# Side-chain choices in a minibinder against a Herminiimonas phage tail protein

A protein surface made of strands and loops, with greasy side chains scattered among polar and charged ones, poses a mixed chemical problem. A binder has to cover the nonpolar parts without leaving polar groups cut off from both water and a bonding partner. The site here, on a phage tail protein from Herminiimonas, was of this kind, and the starting design was a 79-residue minibinder.

Target sequence, possibly one domain of the protein: MKCIDVFQADYKGFLLFQTVANELALAPGVFNRPYLSYDERPHEAPPGMVNRRNLPINDAWVLVEDHRDDVLYYVVAPATEEKPAVIAQYHLDQLVEVDGVQVSYDGGGPIPYWLTDVAPVPAPAPAPEQLT

Starting binder: GKEYVRSRILIFRKDPKKIKKLKKLFKKFDVELIEEEEKKDYKEFIVRSLTENYDEFEYYVVKKEPKLEVNISAITIEN

Modelled complex:
Amino acid sequence: MKCIDVFQADYKGFLLFQTVANELALAPGVFNRPYLSYDERPHEAPPGMVNRRNLPINDAWVLVEDHRDDVLYYVVAPATEEKPAVIAQYHLDQLVEVDGVQVSYDGGGPIPYWLTDVAPVPAPAPAPEQLT
Amino acid sequence: GKEYVRSRILIFRKDPKKIKKLKKLFKKFDVELIEEEEKKDYKEFIVRSLTENYDEFEYYVVKKEPKLEVNISAITIEN
């Protein structure tokens, strides 16, 4: 039984794992290719990088920064003269408005400028009520 | 025959209608479901069947049911 090595991606094009496509016993010369699999061998990925299909073209693996497991933060409301900025944890694919444009991030590629991996510093507590 | 194959089947779109249809095909081809596991981005089935039943199941899914968008791969051959 012949088989060929293939490389499985998810719907966003991120490499998942290596697997095989077997020749169909009932149709010699035809291979059972997994859906979203590719014959092209991925690049060797250094730490912090992952292979991803260059969608929508879909003709190559490209190495991108892998931030899918990072804890990221974004500005919910900017600081005003009276209030500090409101910062919240960002969840992948969440839509946020930045400069009047709806944007999102799926964790592949450089962290956009509107996200940070630095946790917000809590504001100092106000002085306690003075009693005499 | 007495030769068995253990196989992995993945569904990347977790559509309940596709899963139900796949399980009906398991019964049609006498494919024994051993375990199933929900993953974040796909559902995995581990199955066992006679080799001739696996060959017919694989052919049918690849040729007649491509819209299921499932991945079928043999893991091991058992005698």

All structures and outcomes below came from a structure prediction model, and real binding may differ. Each mutant was made from the best design so far, called the baseline, and compared with it. Substitutions were carried forward only when a mutant became the new baseline.

1. V to H at position 62 changed a residue in the binder's second helix that lay against target L24 and N32. The mutant ranked lower. The model could not place it on the target with confidence, so its contacts were unknown. A larger, more polar ring may have fitted poorly beside the leucine.

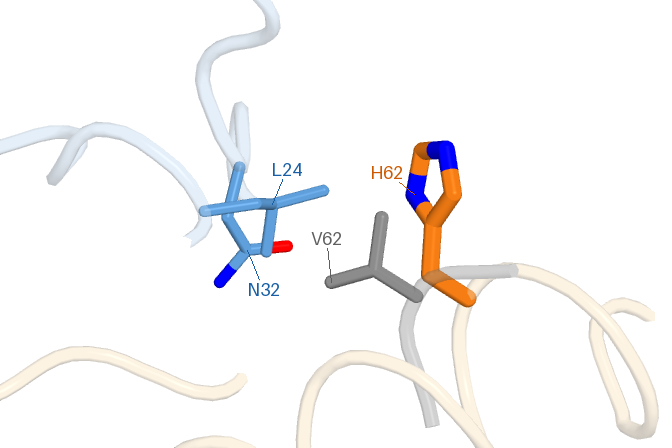
V to H at binder position 62, with the old side chain in gray, the new one in orange, and target L24 and N32 in blue. Only one of the repeated predictions is pictured each time, with dashes for its possible hydrogen bonds; the text goes by what most predictions agree on, which may be fewer bonds.

2. F to W at position 12 enlarged a binder loop residue that touched target Q8 and Y11. The substitution was predicted to be tolerated, with no clear gain, and was not kept. The indole reached target Q8, D10, L16, Y35 and L36 but left Y11. Either aromatic ring apparently served, and touching more residues did not in itself help.

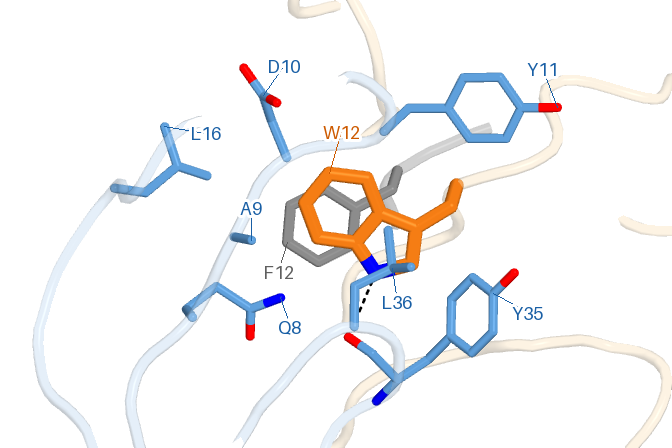
F to W at position 12, among target Q8, D10, Y11, L16, Y35 and L36.

3. N to E at position 71 altered the binder's fourth strand. The asparagine had rested on target P34 and Y35, forming hydrogen bonds to Q8 and the Y35 backbone. This mutant was a poorer predicted binder, and no reliable arrangement of the complex emerged. A longer, charged side chain may have been hard to accommodate so near the target's backbone.

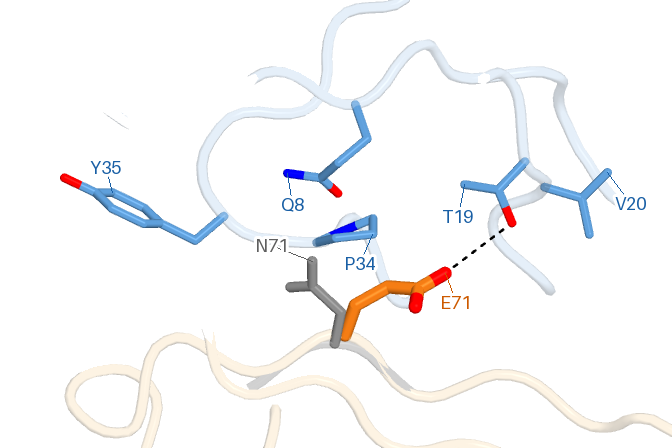
N to E at position 71, near target Q8, P34 and Y35.

4. E to Y at position 58 replaced a second-helix glutamate that contacted target L24 and hydrogen-bonded to N32. By the model, the mutant was less likely to bind. Its placement was uncertain, but a rigid ring plausibly could not reproduce the glutamate's polar contact in the same space.

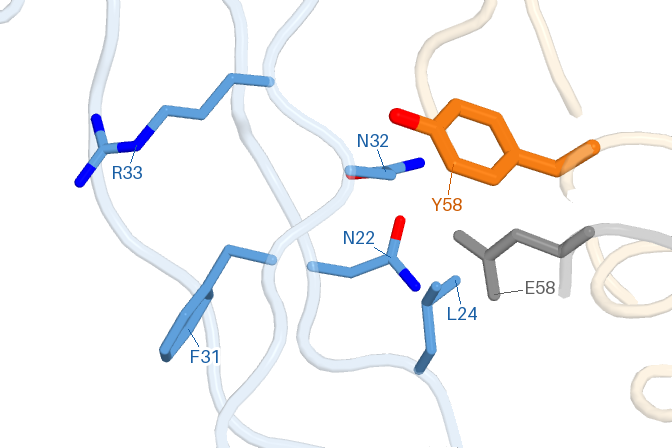
E to Y at position 58, near target N22, L24 and N32.

5. K to I at position 63 came with E to K at position 69. Binder K63, in the second helix, had only grazed target V30, while E69, in a loop, had hydrogen-bonded to target Y11 and Y35. The mutant was predicted to bind more tightly and became the baseline. I63 settled against target L24, and K69 lay on Y35 without either hydrogen bond. Extra nonpolar cover for the leucine could have helped, but neither substitution was tested alone.

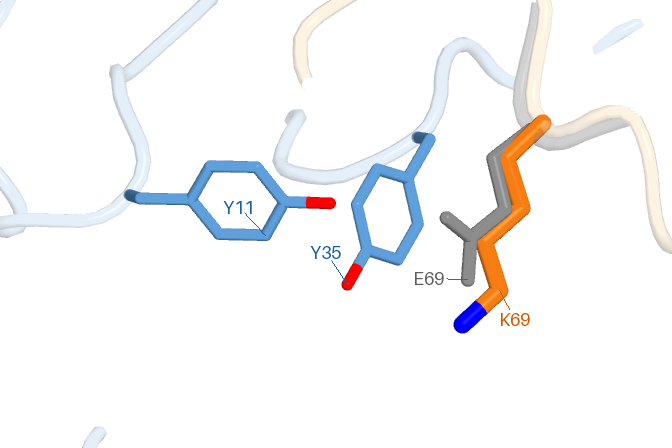
E to K at position 69, beside target Y11 and Y35.

6. K to D at position 14 reversed the charge of a binder loop residue with no consistent target contact. The mutant ranked higher and became the baseline. D14 made no lasting contact either, but binder K40 gained a salt bridge to target D69, and binder D41 met target L16. The benefit was probably indirect, perhaps through a shift in the binder's loops.

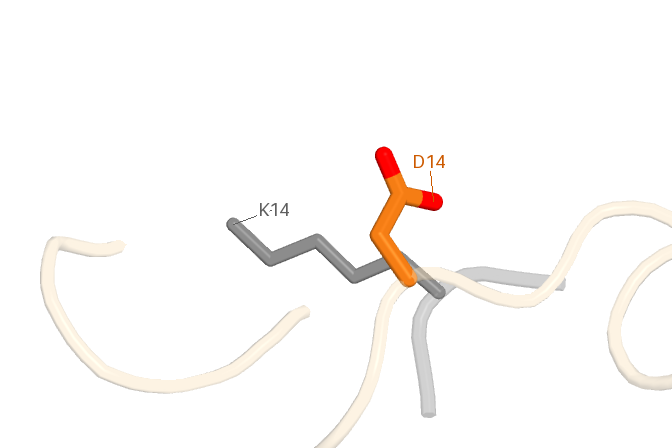
K to D at position 14, with no target residue near enough to be drawn.

7. Y to F at position 59 was paired with V to Y at position 62. In the second helix, Y59 had covered target L26 and A27, and V62 had met target L24 and N32. The pair was predicted to be damaging. Both new residues kept the same partners, so the contacts did not explain the decline.

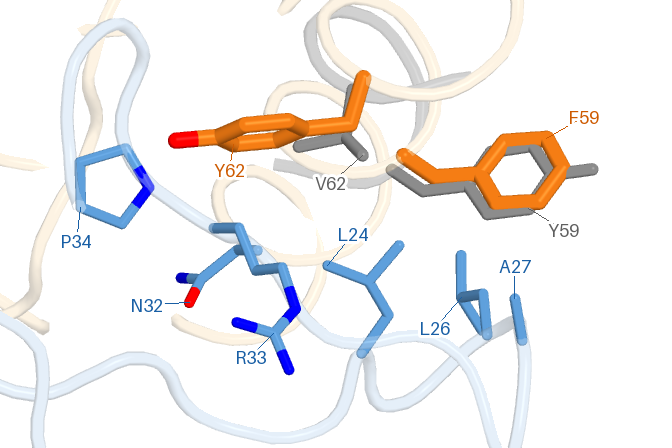
Y to F at position 59 and V to Y at position 62, near target L24, L26, A27 and N32.

8. I to M at position 72 changed a fourth-strand residue whose backbone hydrogen-bonded to target N32. The mutant ranked about level, and the baseline stood. M72 only brushed target N22 and N32. Binder I75 gained contact with target N22, while the binder's K40 and D41 lost target D69 and L16, respectively. These changes may have offset one another.

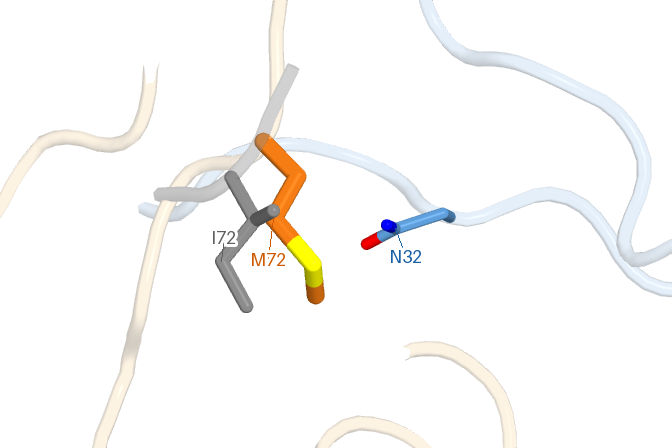
I to M at position 72, beside target N32.

9. E to M at position 58 removed the glutamate that lay on target L24 and hydrogen-bonded to N32. Weaker binding was predicted. Methionine still touched N32 but lost the hydrogen bond and L24, and binder D41 parted from target L16. Since methionine is also long and flexible, the result suggested that the polar tip mattered.

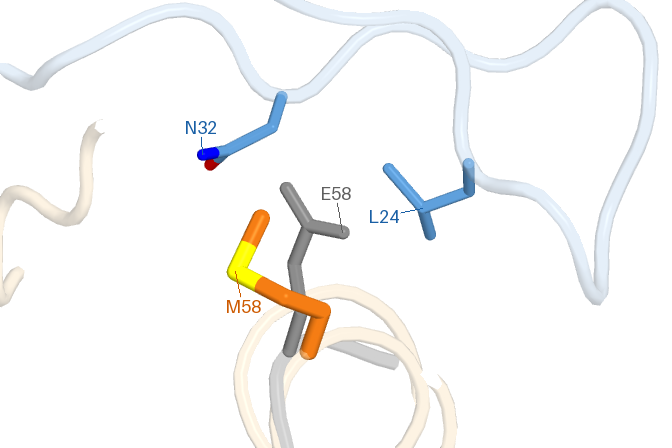
E to M at position 58, beside target L24 and N32.

10. F to S at position 12 took away a ring that, in this baseline, sat against target Q8, D10 and L16. The mutant was a poorer predicted binder. Serine found no regular partner, binder K40 lost its salt bridge, and binder D41 and Y42 both left target L16. The ring probably helped to seat this whole side of the binder.

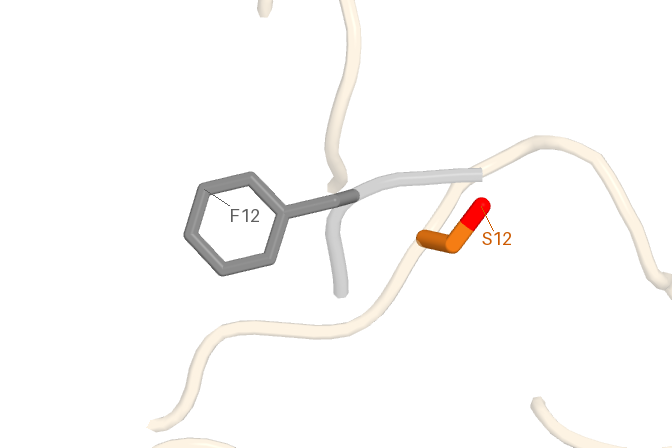
F to S at position 12, with the old binder overlaid on the new pose and no target residue near enough to be drawn.

11. K to R at position 40 exchanged the binder loop residue that formed a salt bridge with target D69. The substitution was predicted to be advantageous and entered the baseline. Arginine kept the bridge and also lay against target R68, despite their like charges. Binder D41 moved from target L16 to Y11 and K12, forming a salt bridge with the lysine. Flat guanidinium groups can stack, especially beside an acid, which may explain why arginine suited this spot.

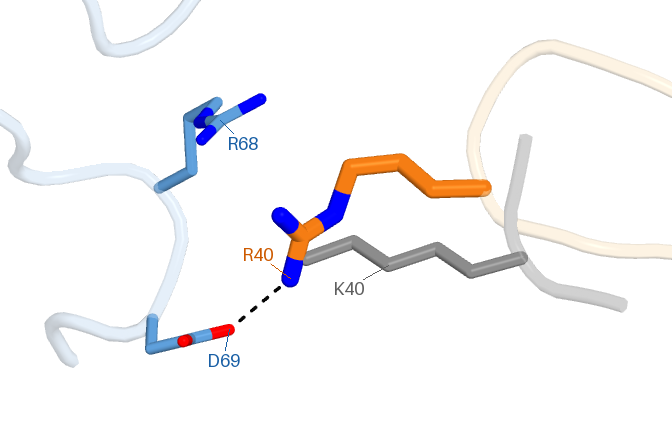
K to R at position 40, beside target R68 and D69.

12. R to W at position 13 came with E to N at position 58. Binder R13, in a loop, had skimmed target Y11, while E58 had contacted target L24 and by now hydrogen-bonded to both N22 and N32. The pair was predicted to be tolerated, without improvement, and was not kept. W13 had no stable contact, but N58 retained L24 and the bond to N32. Binder R8 gained target F17, and binder F12 lost target Q8. An amide could apparently do part of the glutamate's job.

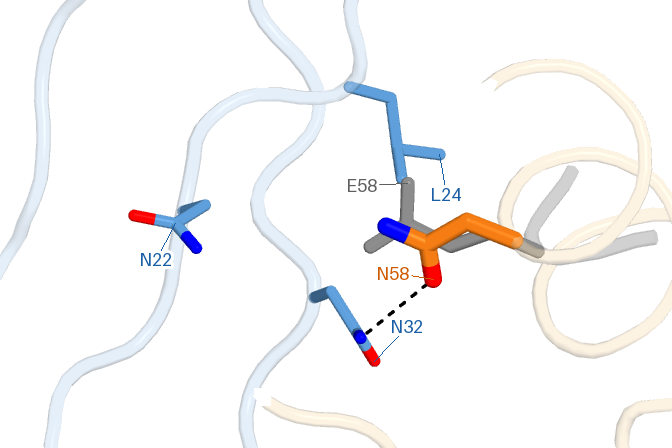
E to N at position 58, near target N22, L24 and N32.

13. E to Y at position 58 was combined with Y to M at position 59. The glutamate had engaged target N22, L24 and N32, and the tyrosine had covered L26 and A27. The mutant ranked far lower, and the model gave no dependable placement. Tyrosine at 58 had already fared poorly alone. Losing the adjacent ring may have added to the harm, though the baseline had also changed since then.

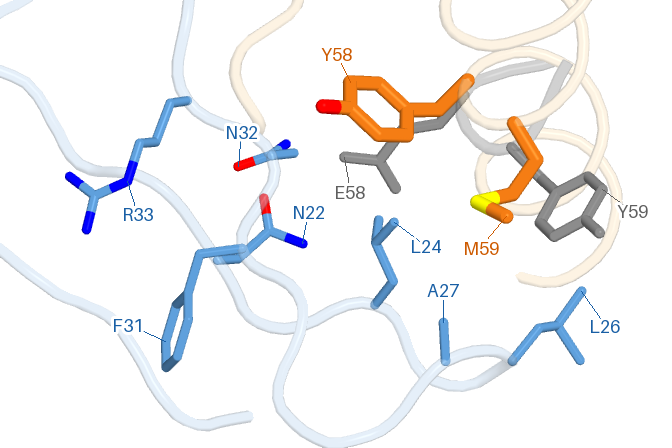
E to Y at position 58 and Y to M at position 59, near target N22, L24, L26, A27 and N32.

14. F to P at position 12 replaced the ring then nestled among target Q8, D10, L16 and L36. By the model, this mutant was much less likely to bind. Proline touched only target Y11. Binder D41 traded its salt bridge for hydrogen bonds to the backbone of target Y11 and K12, and binder N71 lost its bond to target Q8. Proline likely compounded the loss of the ring by constraining the loop.

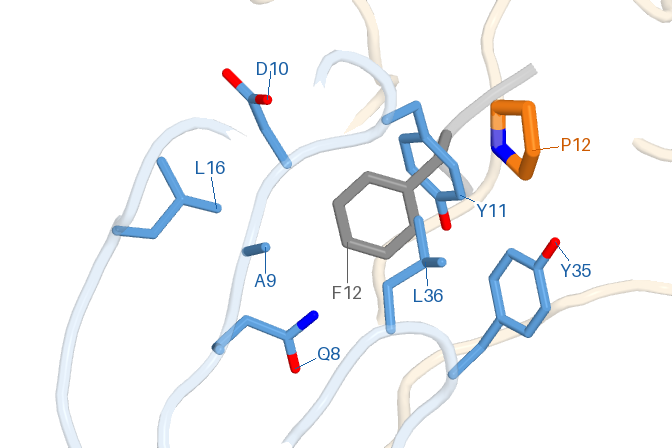
F to P at position 12, among target Q8, D10, Y11, L16 and L36.

15. K to H at position 69 changed the loop residue resting on target Y35. Predicted binding was essentially unchanged, and lysine stayed. Histidine kept the contact and added a hydrogen bond to Y35, which may have been worth little more than the bonds to water it replaced.

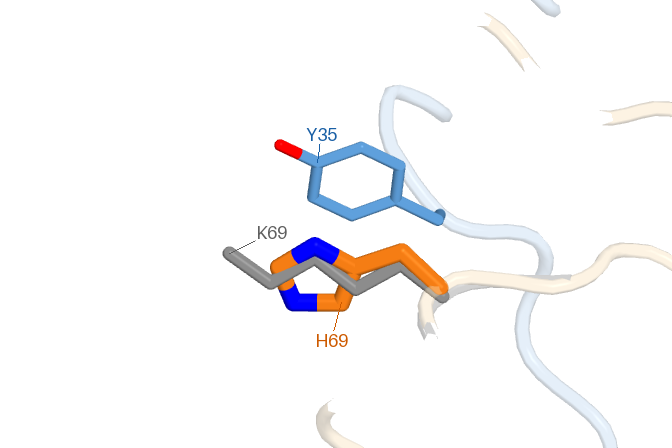
K to H at position 69, beside target Y35.

16. D to Y at position 41 came with E to S at position 58. Binder D41 had touched target D10, Y11 and K12, pairing with the lysine but lying near the negative charges of D10 and D93. Binder E58 had contacted target L24 and bonded to N22 and N32. The mutant was predicted to bind more weakly. Y41 added target F14 and a hydrogen bond to D93 but gave up the salt bridge, while S58 scarcely reached L24. The lost polar interactions may have outweighed new contacts here and elsewhere, though neither substitution could be singled out.

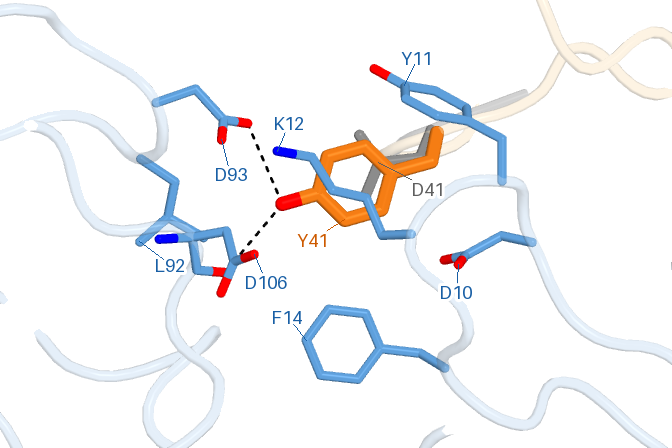
D to Y at position 41, near target D10, Y11, K12, F14 and D93.

17. R to H at position 13 shortened a binder loop residue in glancing contact with target Y11. The substitution was predicted to be damaging. Histidine had no persistent target contact, and so small a difference did not clearly account for the result.

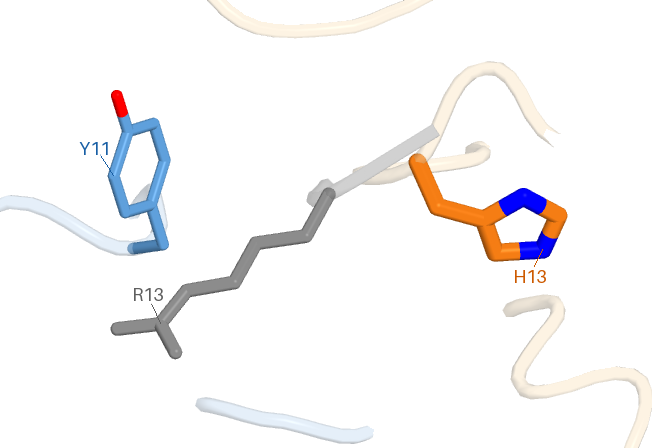
R to H at position 13, near target Y11.

18. N to G at position 71 removed the side chain that lay on target P34 and Y35 and hydrogen-bonded to Q8 and the Y35 backbone. The mutant was a better predicted binder and became the baseline. Glycine hardly touched P34 and Y35, but binder S73 gained a hydrogen bond to target T19, binder R8 met target F17, and binder F12 exchanged target Q8 for Y35. Less bulk may have let the strand settle more favorably, consistent with the poorer result for glutamate.

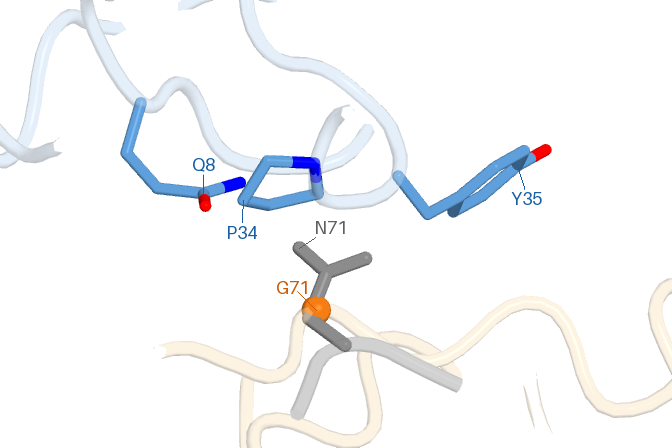
N to G at position 71, near target Q8, P34 and Y35.

Mutant 18 was the best design overall and ranked far higher than the start, with a confidently predicted interface. It carried K to D at position 14, K to R at position 40, K to I at position 63, E to K at position 69 and N to G at position 71.

Final binder: GKEYVRSRILIFRDDPKKIKKLKKLFKKFDVELIEEEEKRDYKEFIVRSLTENYDEFEYYVVIKEPKLKVGISAITIEN

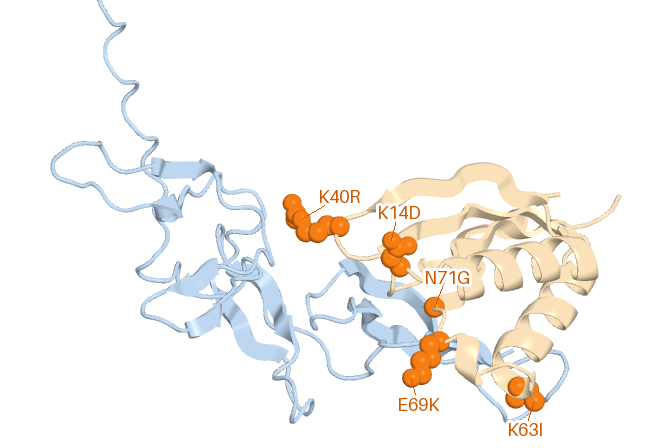
The final complex, with the target in pale blue, the binder in pale orange, and side chains that differ from the start as orange spheres.

The predictions favored a binder helix that covered target L24, L26 and A27 with Y59, V62 and I63, while position 58 supplied a polar group able to reach target N32. Glutamate served there, and asparagine was tolerated in a double mutant. Elsewhere, the model preferred an aromatic ring at binder position 12 and arginine at 40 against target R68 and D69, with binder D41 paired to target K12. It also favored glycine at 71 and, away from direct contact, aspartate at 14. Lysine and histidine did about equally well at 69, against target Y35.

The predictions argued against serine or proline at binder position 12, histidine at 13, tyrosine or methionine at 58, and glutamate at 71. Both mutants with a ring at 62 also ranked lower. Added contacts or hydrogen bonds at one position were an unreliable guide to predicted binding, so each side chain was best judged by how the whole interface settled around it.